A loop proline, flanked by acidic residues and lying beside a phenylalanine, marks the site addressed here on the DUF4279 domain-containing protein of Caryophanon tenue. The binder is a 112-residue nanobody. All structures and binding outcomes are computed by a predictive model, and none is measured.

Target sequence: MAQTTLYAYLQFRGNDDFPLEVVTERLGIEPTTTWKVGDRVREIMPLERFYTSWEYKVAKRETRYVEDVLQPIYDLFSTKATMICALKEELQMDVHIALVMEVEQGDMPGFEVTAAYSQFLSSIGASLDVDMYIYPFEEREMDA

Starting nanobody: EVQLVESGGGLVQAGGSLRLSCVASGITLSDYSVAWYRQPPGNERDWVATIYKEKPYYADSVKGRFTVSRDNAKNTLYLQMNSLEPEDTATYYCWDRKNKIWGQGTLVTVSS

Predicted complex (target, then binder):
Amino acid sequence: MAQTTLYAYLQFRGNDDFPLEVVTERLGIEPTTTWKVGDRVREIMPLERFYTSWEYKVAKRETRYVEDVLQPIYDLFSTKATMICALKEELQMDVHIALVMEVEQGDMPGFEVTAAYSQFLSSIGASLDVDMYIYPFEEREMDA
Amino acid sequence: EVQLVESGGGLVQAGGSLRLSCVASGITLSDYSVAWYRQPPGNERDWVATIYKEKPYYADSVKGRFTVSRDNAKNTLYLQMNSLEPEDTATYYCWDRKNKIWGQGTLVTVSS
């Protein structure tokens, strides 16, 4: 049976062609994914990115504990708040953190934003978006 | 068609200077972010410098020694390299991220 999975990412976004390399150099953190405004979403599709993105993603994990995917972001970025705020202003970009829940068999994760995490979000001016995808229960093959 | 052509590389002694040029066609440099990269022998390409909204940005390893500039009338990006060190030995490239186009590169060799 499929199991509930979580992933999370931190993303800097801007409307123009801001230099992604400056973000990497100043933070000392390699992004997992980048794109620029106008990039094709897929080679065979006409969809283009309408913003520039520098993204650090914590890979999908089979877990019900949101801290398993949120804590690594905190560990990497919480000590860099001053630099992040400077970059946001200099490069005219915003920052947000996303938590993505893919819920299987009704196995819902608990969700708590700790005081420390709230302070971290505030220190960098980041939103926290929670995207929940609640999938139907799987049909049992022995019922067929 | 987008093309980037680098020139100005050569052999120089440590402490010396070189000026690289990147002539662009098919794009207008003032409208696009084009960056300098370099590839030391046997290593990956590293970012060196770029201009964004008329402001220059540099990798820490070259800050204070290299100056990036742009001549919009000639559609040319420059890299002035001063106080060169053997570690600066590399093939230097222009990169247009939007069109995913590299120039052919120009070799800089810094002898001790």

Numbering is sequential along each chain and follows no antibody scheme. The proline is target Pro19, in a loop with Asp16, Asp17 and Phe18. Helices contribute Glu21, Val22, Glu25, Arg26, Glu90 and Leu91 to the site, and other loops add Lys36 and Gln92. Initially, binder Tyr52, Lys53 and Tyr57 in CDR2 cover the proline loop and adjoining helices, framework Tyr37, Trp47 and Asp60 meet the target's Glu21 helix, and Arg97 in CDR3 rests against target Lys36. Each candidate is made from, and compared with, the best design so far, termed the incumbent.

The first candidate combines Tyr52 to Trp with Lys100 to Asn. Predicted engagement of the target intensifies greatly. The tyrosine hydrogen-bonds to target Asp16 and the Leu91 backbone, whereas the tryptophan bonds to both the side chain and backbone of Asp17 while still covering Phe18, Pro19 and Leu91. Elsewhere, binder Thr50 replaces Tyr37 as a hydrogen-bond partner of target Glu21, and binder Lys53 and Tyr57 reach target Gln92 and Leu91, respectively. Position 100 in CDR3 makes no lasting contact in either form, although this pairing cannot apportion the gain. Both mutations are carried forward.

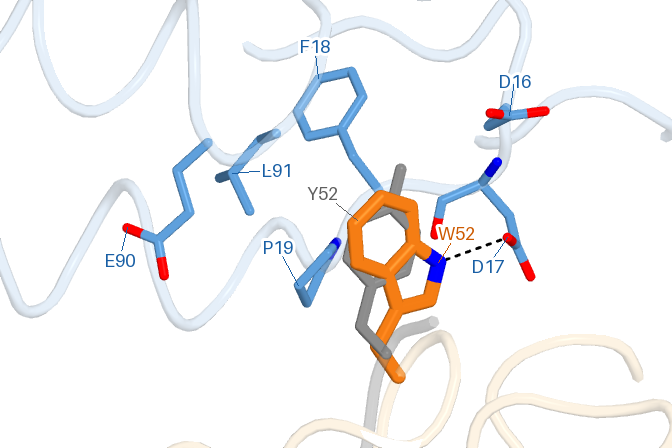
Tyr52 to Trp, with the old side chain in gray, the new one in orange, and target residues including Asp17, Phe18, Pro19 and Leu91 in blue. Here and below, any dashes link polar atoms that lie close in one sampled model; only those that persist from model to model count as bonds in the text.

Thr50 to Ser and Tyr57 to Leu come next, both in CDR2. By the model's reckoning, this candidate is a far weaker binder than the incumbent. Thr50 hydrogen-bonds to target Glu21, and Tyr57 lies across target Val22, Glu90 and Leu91. The variant cannot be placed reliably on the target, so its contacts and the share of each mutation are unknown.

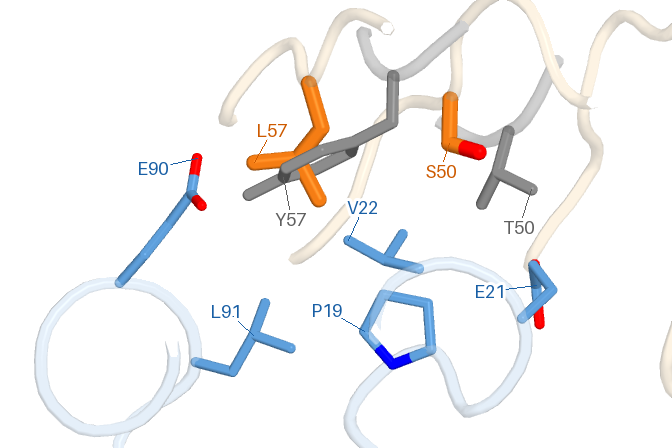
Thr50 to Ser and Tyr57 to Leu beside target Glu21, Val22, Glu90 and Leu91.

With Tyr57 to Leu installed alone, the nanobody is expected to prove a far inferior binder. Leucine keeps the contact with target Glu90 but loses Val22 and Leu91, and hydrogen bonds from binder Thr50, Trp52 and Asp60 also drop out. The smaller, branched side chain probably cannot span the two target helices as the tyrosine ring does.

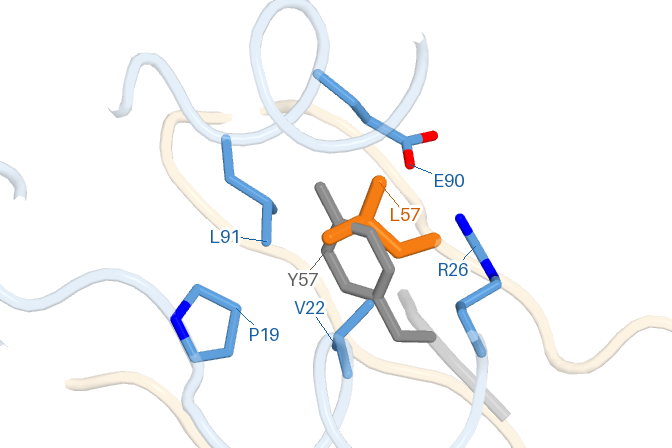
Tyr57 to Leu near target Val22, Glu90 and Leu91.

The computed annotation for Ser30 to Phe together with Trp52 to Asp is strongly affinity-reducing. Ser30 in CDR1 has no persistent partner, while Trp52 covers the target's proline loop. No dependable binding orientation emerges. Exchanging a large ring for a carboxylate beside target Asp16 and Asp17 is a plausible cause, although Phe30 may contribute.

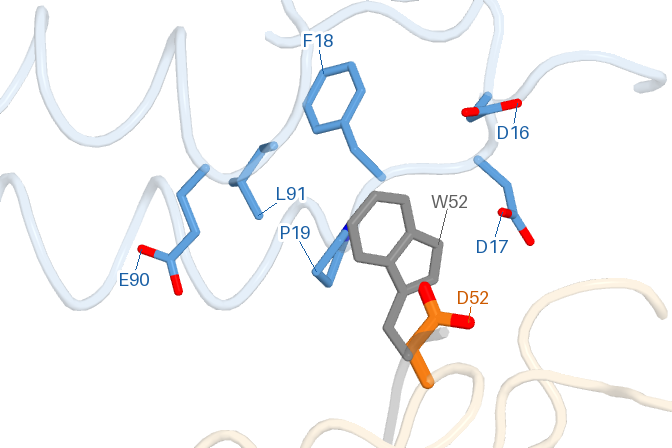
Trp52 to Asp, superposed on the incumbent's pose, with target Asp16, Asp17 and Pro19.

With Arg97 to Tyr, modelled binding comes out much weaker than for the incumbent. The CDR3 arginine at this stage forms salt bridges with target Asp17 and Glu21, hydrogen-bonds to the backbone of Asp17 and Phe18, and contacts Pro19 and Lys36. Tyrosine lacks the positive charge and multiple donors of the guanidinium group, which may explain why the model finds no convincing complex.

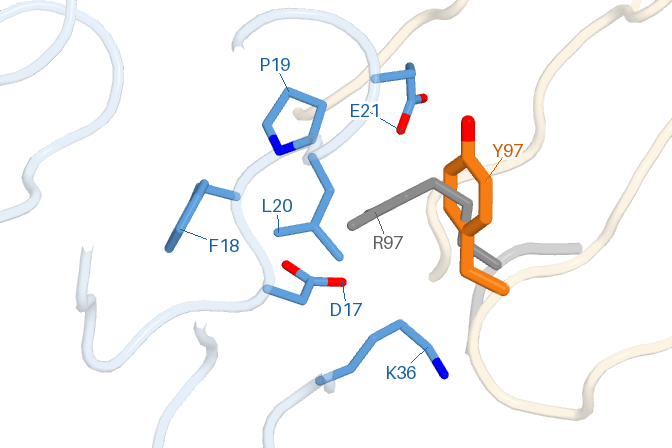
Arg97 to Tyr, overlaid on the incumbent's pose, with target Asp17, Phe18, Glu21 and Lys36.

For Lys53 to Glu, predicted engagement of the target wanes. The CDR2 lysine forms a salt bridge with target Asp16 and a hydrogen bond with Gln92. Glutamate loses both and sets a negative charge close to Asp16, apparently turning attraction into repulsion.

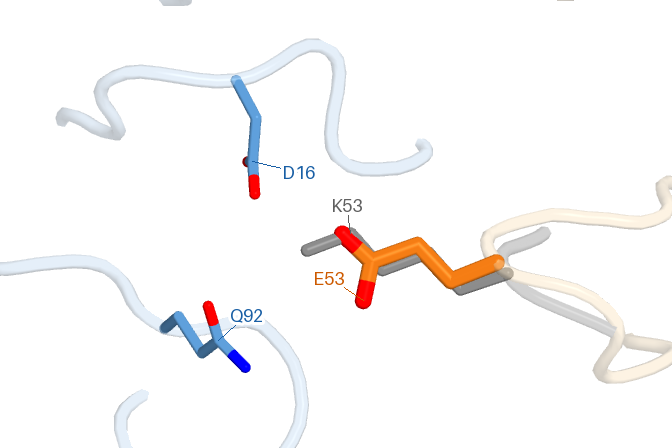
Lys53 to Glu beside target Asp16 and Gln92.

The candidate bearing Val34 to Thr and Thr50 to Ile is, by the model's reckoning, a stronger binder than the incumbent. Position 50 trades its hydrogen bond to target Glu21 for packing against Pro19 and Glu21. Binder Tyr37 regains its hydrogen bond to that glutamate, and binder Trp47 adds one to target Glu25. Isoleucine may suit the nonpolar proline ring while leaving the carboxylate to Tyr37. Position 34 in CDR1 has no steady contact before or after, but an indirect contribution cannot be excluded. Both mutations are carried forward.

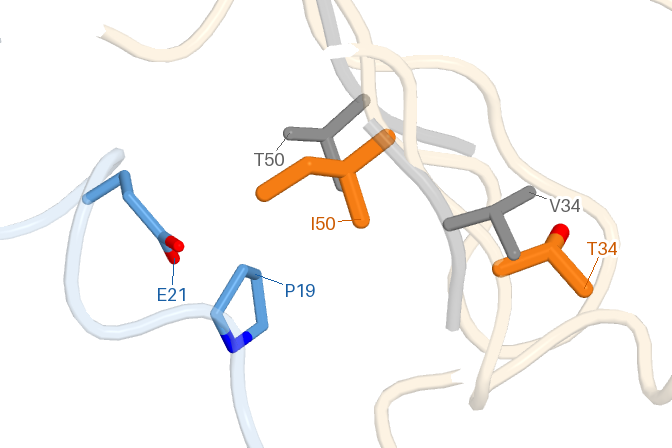
Val34 to Thr and Thr50 to Ile, with target Pro19 and Glu21.

With Arg97 to Leu installed, the nanobody is predicted to be a markedly inferior binder. The arginine holds target Asp17 through a salt bridge and the Asp17 and Phe18 backbone through hydrogen bonds. A leucine side chain can supply neither, a likely reason that the variant's placement is uncertain.

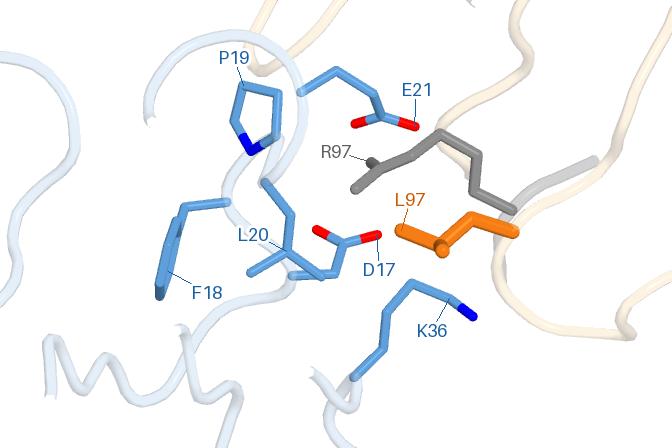
Arg97 to Leu, superposed on the incumbent's pose, with target Asp17, Phe18 and Lys36.

Lys53 to Asp combined with Tyr57 to Thr is annotated by the model as strongly affinity-reducing. The pair removes the lysine that complements target Asp16 and the ring that contacts target Pro19, Val22 and Leu91 and hydrogen-bonds to Glu90. Charge repulsion and lost packing could both matter, but no trustworthy complex is available to examine.

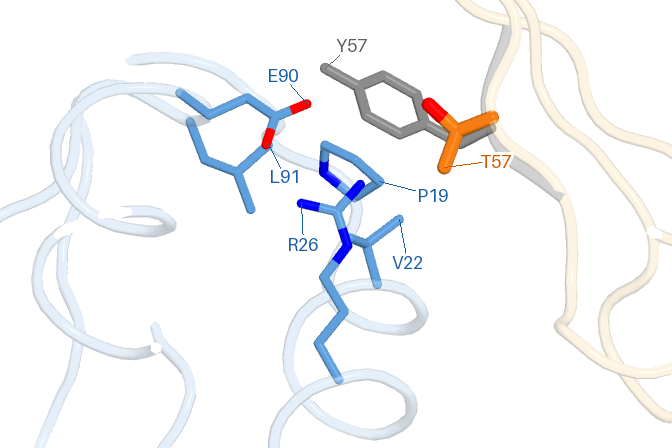
Tyr57 to Thr, overlaid on the incumbent's pose, with target Val22, Glu90 and Leu91.

With Trp52 to Leu and Tyr57 to Asn, computed binding comes out far weaker than for the incumbent. The two aromatic residues jointly cover target Phe18, Pro19, Val22 and Leu91, the nonpolar part of the site. Their smaller replacements yield no well-defined binding mode, presumably because they cover too little of this surface.

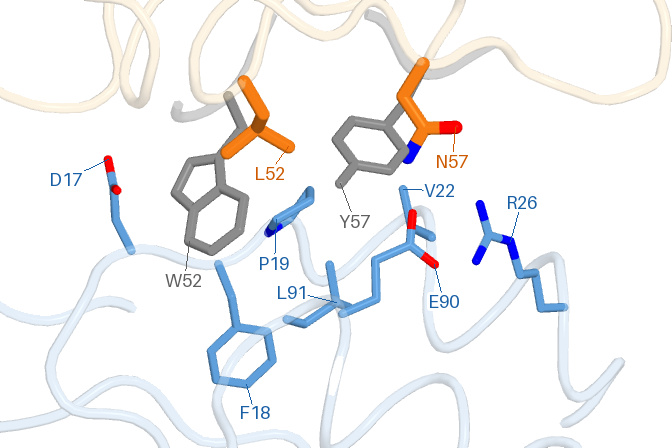
Trp52 to Leu and Tyr57 to Asn, superposed on the incumbent's pose, with target Phe18, Pro19, Val22 and Leu91.

For Tyr58 to Phe, predicted engagement of the target intensifies. The mutation removes a hydroxyl from a CDR2 residue that makes no sustained target contact in either form, so the contacts do not explain the gain. Phe58 is carried forward.

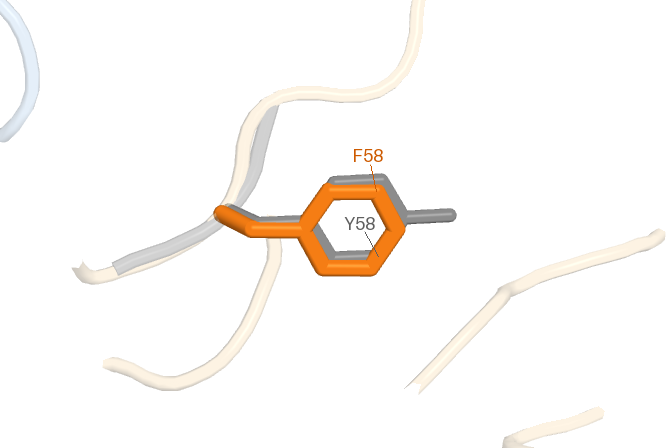
Tyr58 to Phe, with no target residue close enough to be drawn.

Trp95 to Tyr and Arg97 to Leu, both in CDR3, give what the model reckons a much weaker binder than the incumbent. Trp95 lies against target Lys36, and Arg97 ties down target Asp17 and Phe18. The variant has no reliable orientation. Because Leu97 alone has a similarly large effect in the preceding incumbent, this result says little about Tyr95.

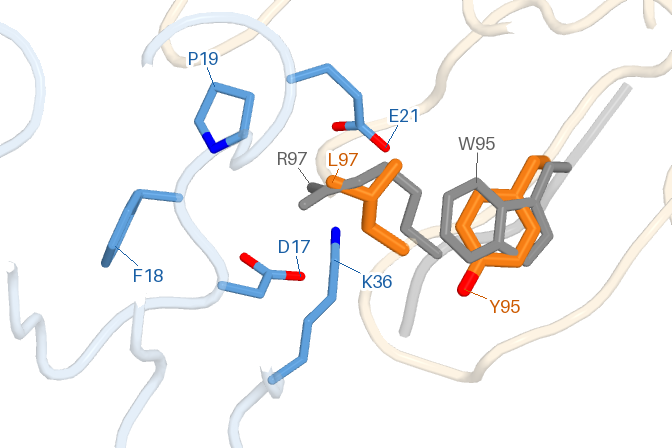
Trp95 to Tyr and Arg97 to Leu near target Asp17, Phe18 and Lys36.

With Trp52 to Val installed, the nanobody is expected to prove a far inferior binder. The model again fails to settle on a complex, this time after a change at position 52 alone. The valine side chain cannot hydrogen-bond to target Asp17 and is probably too short to replace the indole over Phe18, Pro19 and Leu91.

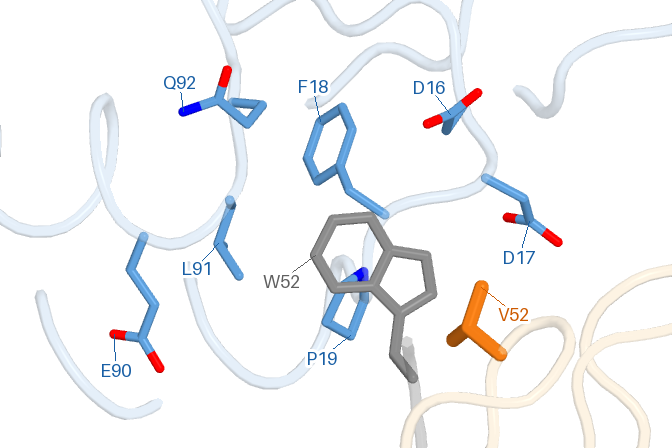
Trp52 to Val beside target Asp17, Phe18, Pro19 and Leu91.

The computed annotation for Trp52 to Tyr, which restores the starting residue, is strongly affinity-reducing. Tyrosine resumes its hydrogen bonds to target Asp16 and the Leu91 backbone and gives up those to Asp17. Binder Lys53 loses target Gln92, and binder Arg97 now sits near the like charge of target Lys36. This isolated reversal supports Trp52 as a source of the first candidate's gain and suggests that the choice of hydrogen-bond partner matters.

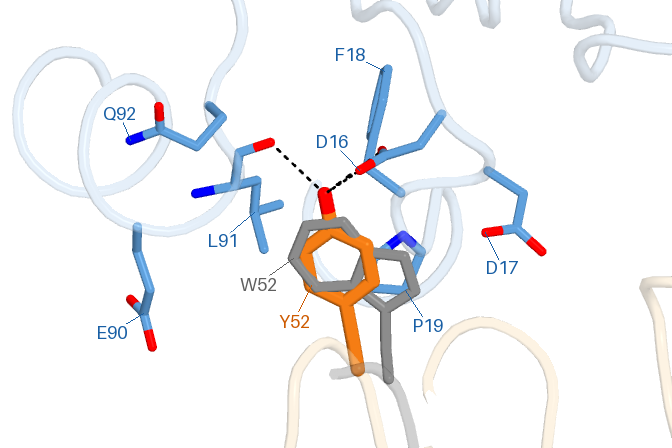
Trp52 to Tyr with target Asp16, Asp17, Leu91 and Gln92.

With Arg97 to Ile, modelled binding comes out much weaker than for the incumbent. Isoleucine only grazes target Lys36, and the salt bridge to Asp17 and hydrogen bonds to the loop backbone are gone. Binder Tyr37 also stops packing against target Glu21. Together with the tyrosine and leucine results, this implies that bulk cannot substitute for arginine's charge and donors.

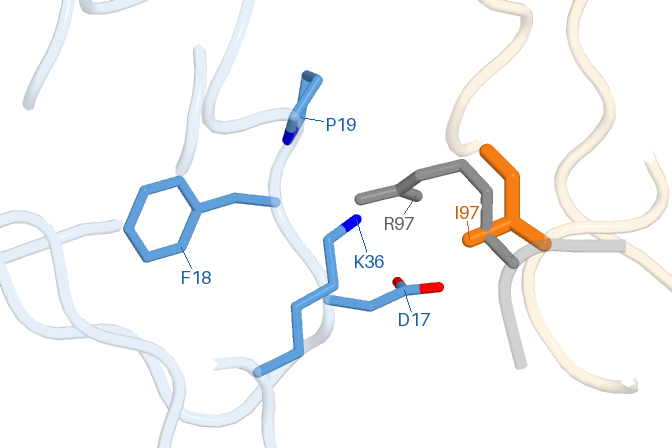
Arg97 to Ile near target Asp17, Phe18, Pro19 and Lys36.

When Trp52 to Val accompanies Tyr57 to Ile, predicted engagement of the target wanes sharply. Aliphatic side chains replace both rings, removing the groups that hydrogen-bond to target Asp17 and Glu90, and the bound arrangement is left unresolved. Val52 produces a large loss by itself, so the effect of Ile57 cannot be read separately.

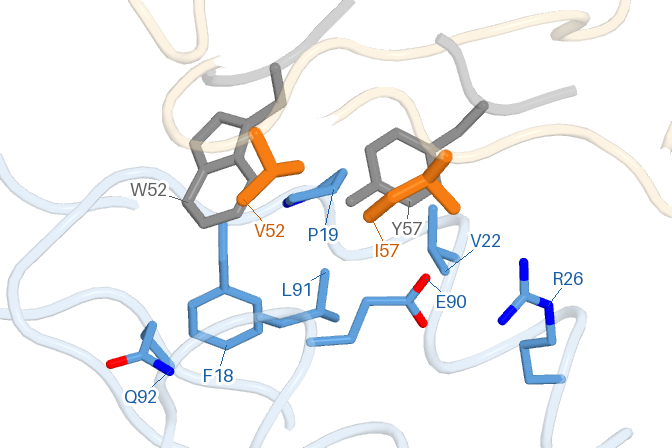
Trp52 to Val and Tyr57 to Ile beside target Pro19, Val22, Glu90 and Leu91.

The Trp52 to Phe candidate is, by the model's reckoning, a far weaker binder than the incumbent. Phenylalanine still touches target Asp17, Phe18, Pro19 and Leu91 and adds Asp16, but it forms no hydrogen bond to Asp17. Aromatic packing alone thus appears insufficient, and the position seems to need the indole's combination of breadth and an NH donor.

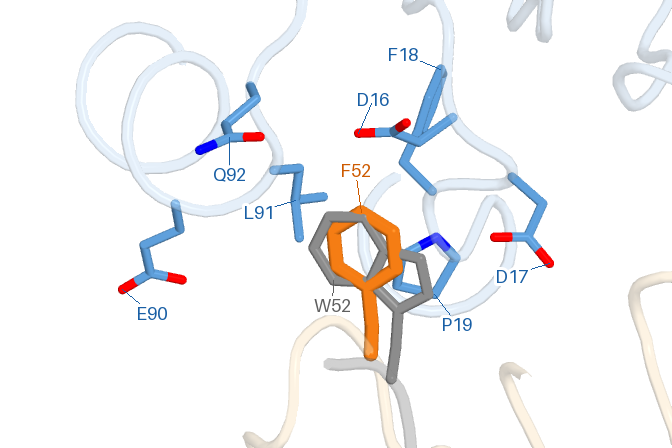
Trp52 to Phe with target Asp16, Asp17, Phe18, Pro19 and Leu91.

With Tyr57 to His installed, the nanobody is predicted to be a markedly inferior binder. Histidine retains contact with target Val22 and the hydrogen bond to Glu90 but no longer reaches Leu91. Binder Phe58 and Asp60 gain a backbone hydrogen bond and a salt bridge, respectively, to target Arg26, which also lies near the like charge of binder Lys63. Meanwhile, binder Tyr37 and Ile50 lose their packing against target Glu21, and binder Trp47 loses its hydrogen bond to target Glu25. The smaller ring seems to let the interface shift, with the new contacts failing to compensate.

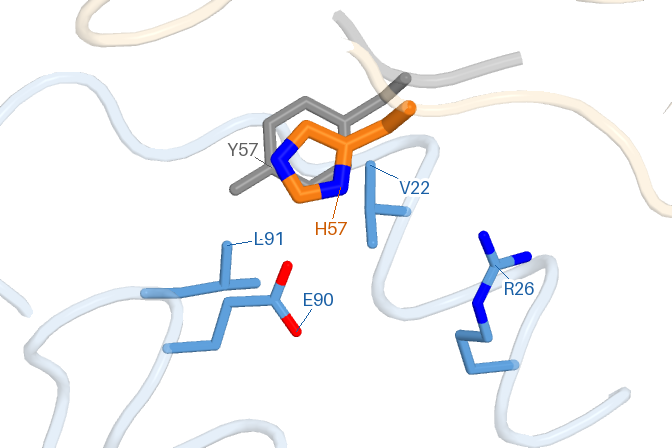
Tyr57 to His near target Val22, Arg26, Glu90 and Leu91.

The best design overall carries Val34 to Thr, Thr50 to Ile, Tyr52 to Trp, Tyr58 to Phe and Lys100 to Asn. It is predicted to bind far better than the starting nanobody, and its interface is modelled with confidence.

Final nanobody: EVQLVESGGGLVQAGGSLRLSCVASGITLSDYSTAWYRQPPGNERDWVAIIWKEKPYFADSVKGRFTVSRDNAKNTLYLQMNSLEPEDTATYYCWDRKNNIWGQGTLVTVSS

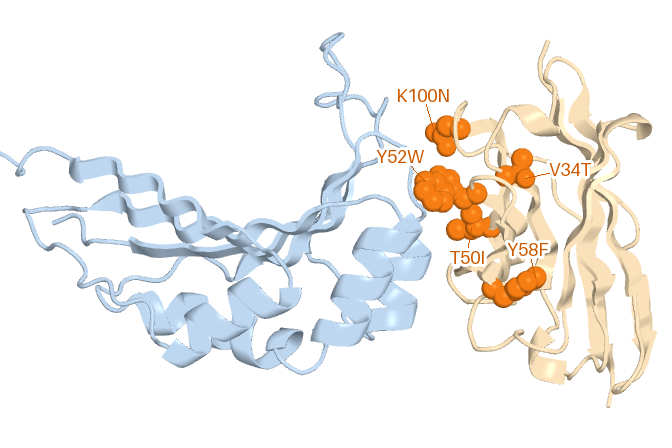
The whole final complex, with the target in pale blue, the binder in pale orange, and side chains that differ from the start as orange spheres.

For this target, the predictions favor a binder that covers the nonpolar patch around Pro19 with large rings and offers donors and positive charges to the surrounding acids. Binder positions 52, 57 and 97 carry the interface most clearly. Position 52 favors tryptophan, which covers target Phe18, Pro19 and Leu91 while hydrogen-bonding to Asp17. Position 57 favors tyrosine, which spans target Val22 and Leu91 and bonds to Glu90. Position 97 favors arginine, which engages both the charge of target Asp17 and the loop backbone.

In support, binder Lys53 complements target Asp16, and binder Ile50 fits against target Pro19 and Glu21, although its benefit is seen only alongside Thr34. Framework Tyr37, Trp47 and Asp60 meet target Glu21 and Glu25 but are not varied, and binder Phe58 is preferred for reasons the contacts do not reveal. The predictions argue against acidic side chains facing target Asp16 and Asp17, smaller rings or aliphatic residues at binder positions 52 and 57, and uncharged, hydrophobic replacements for Arg97.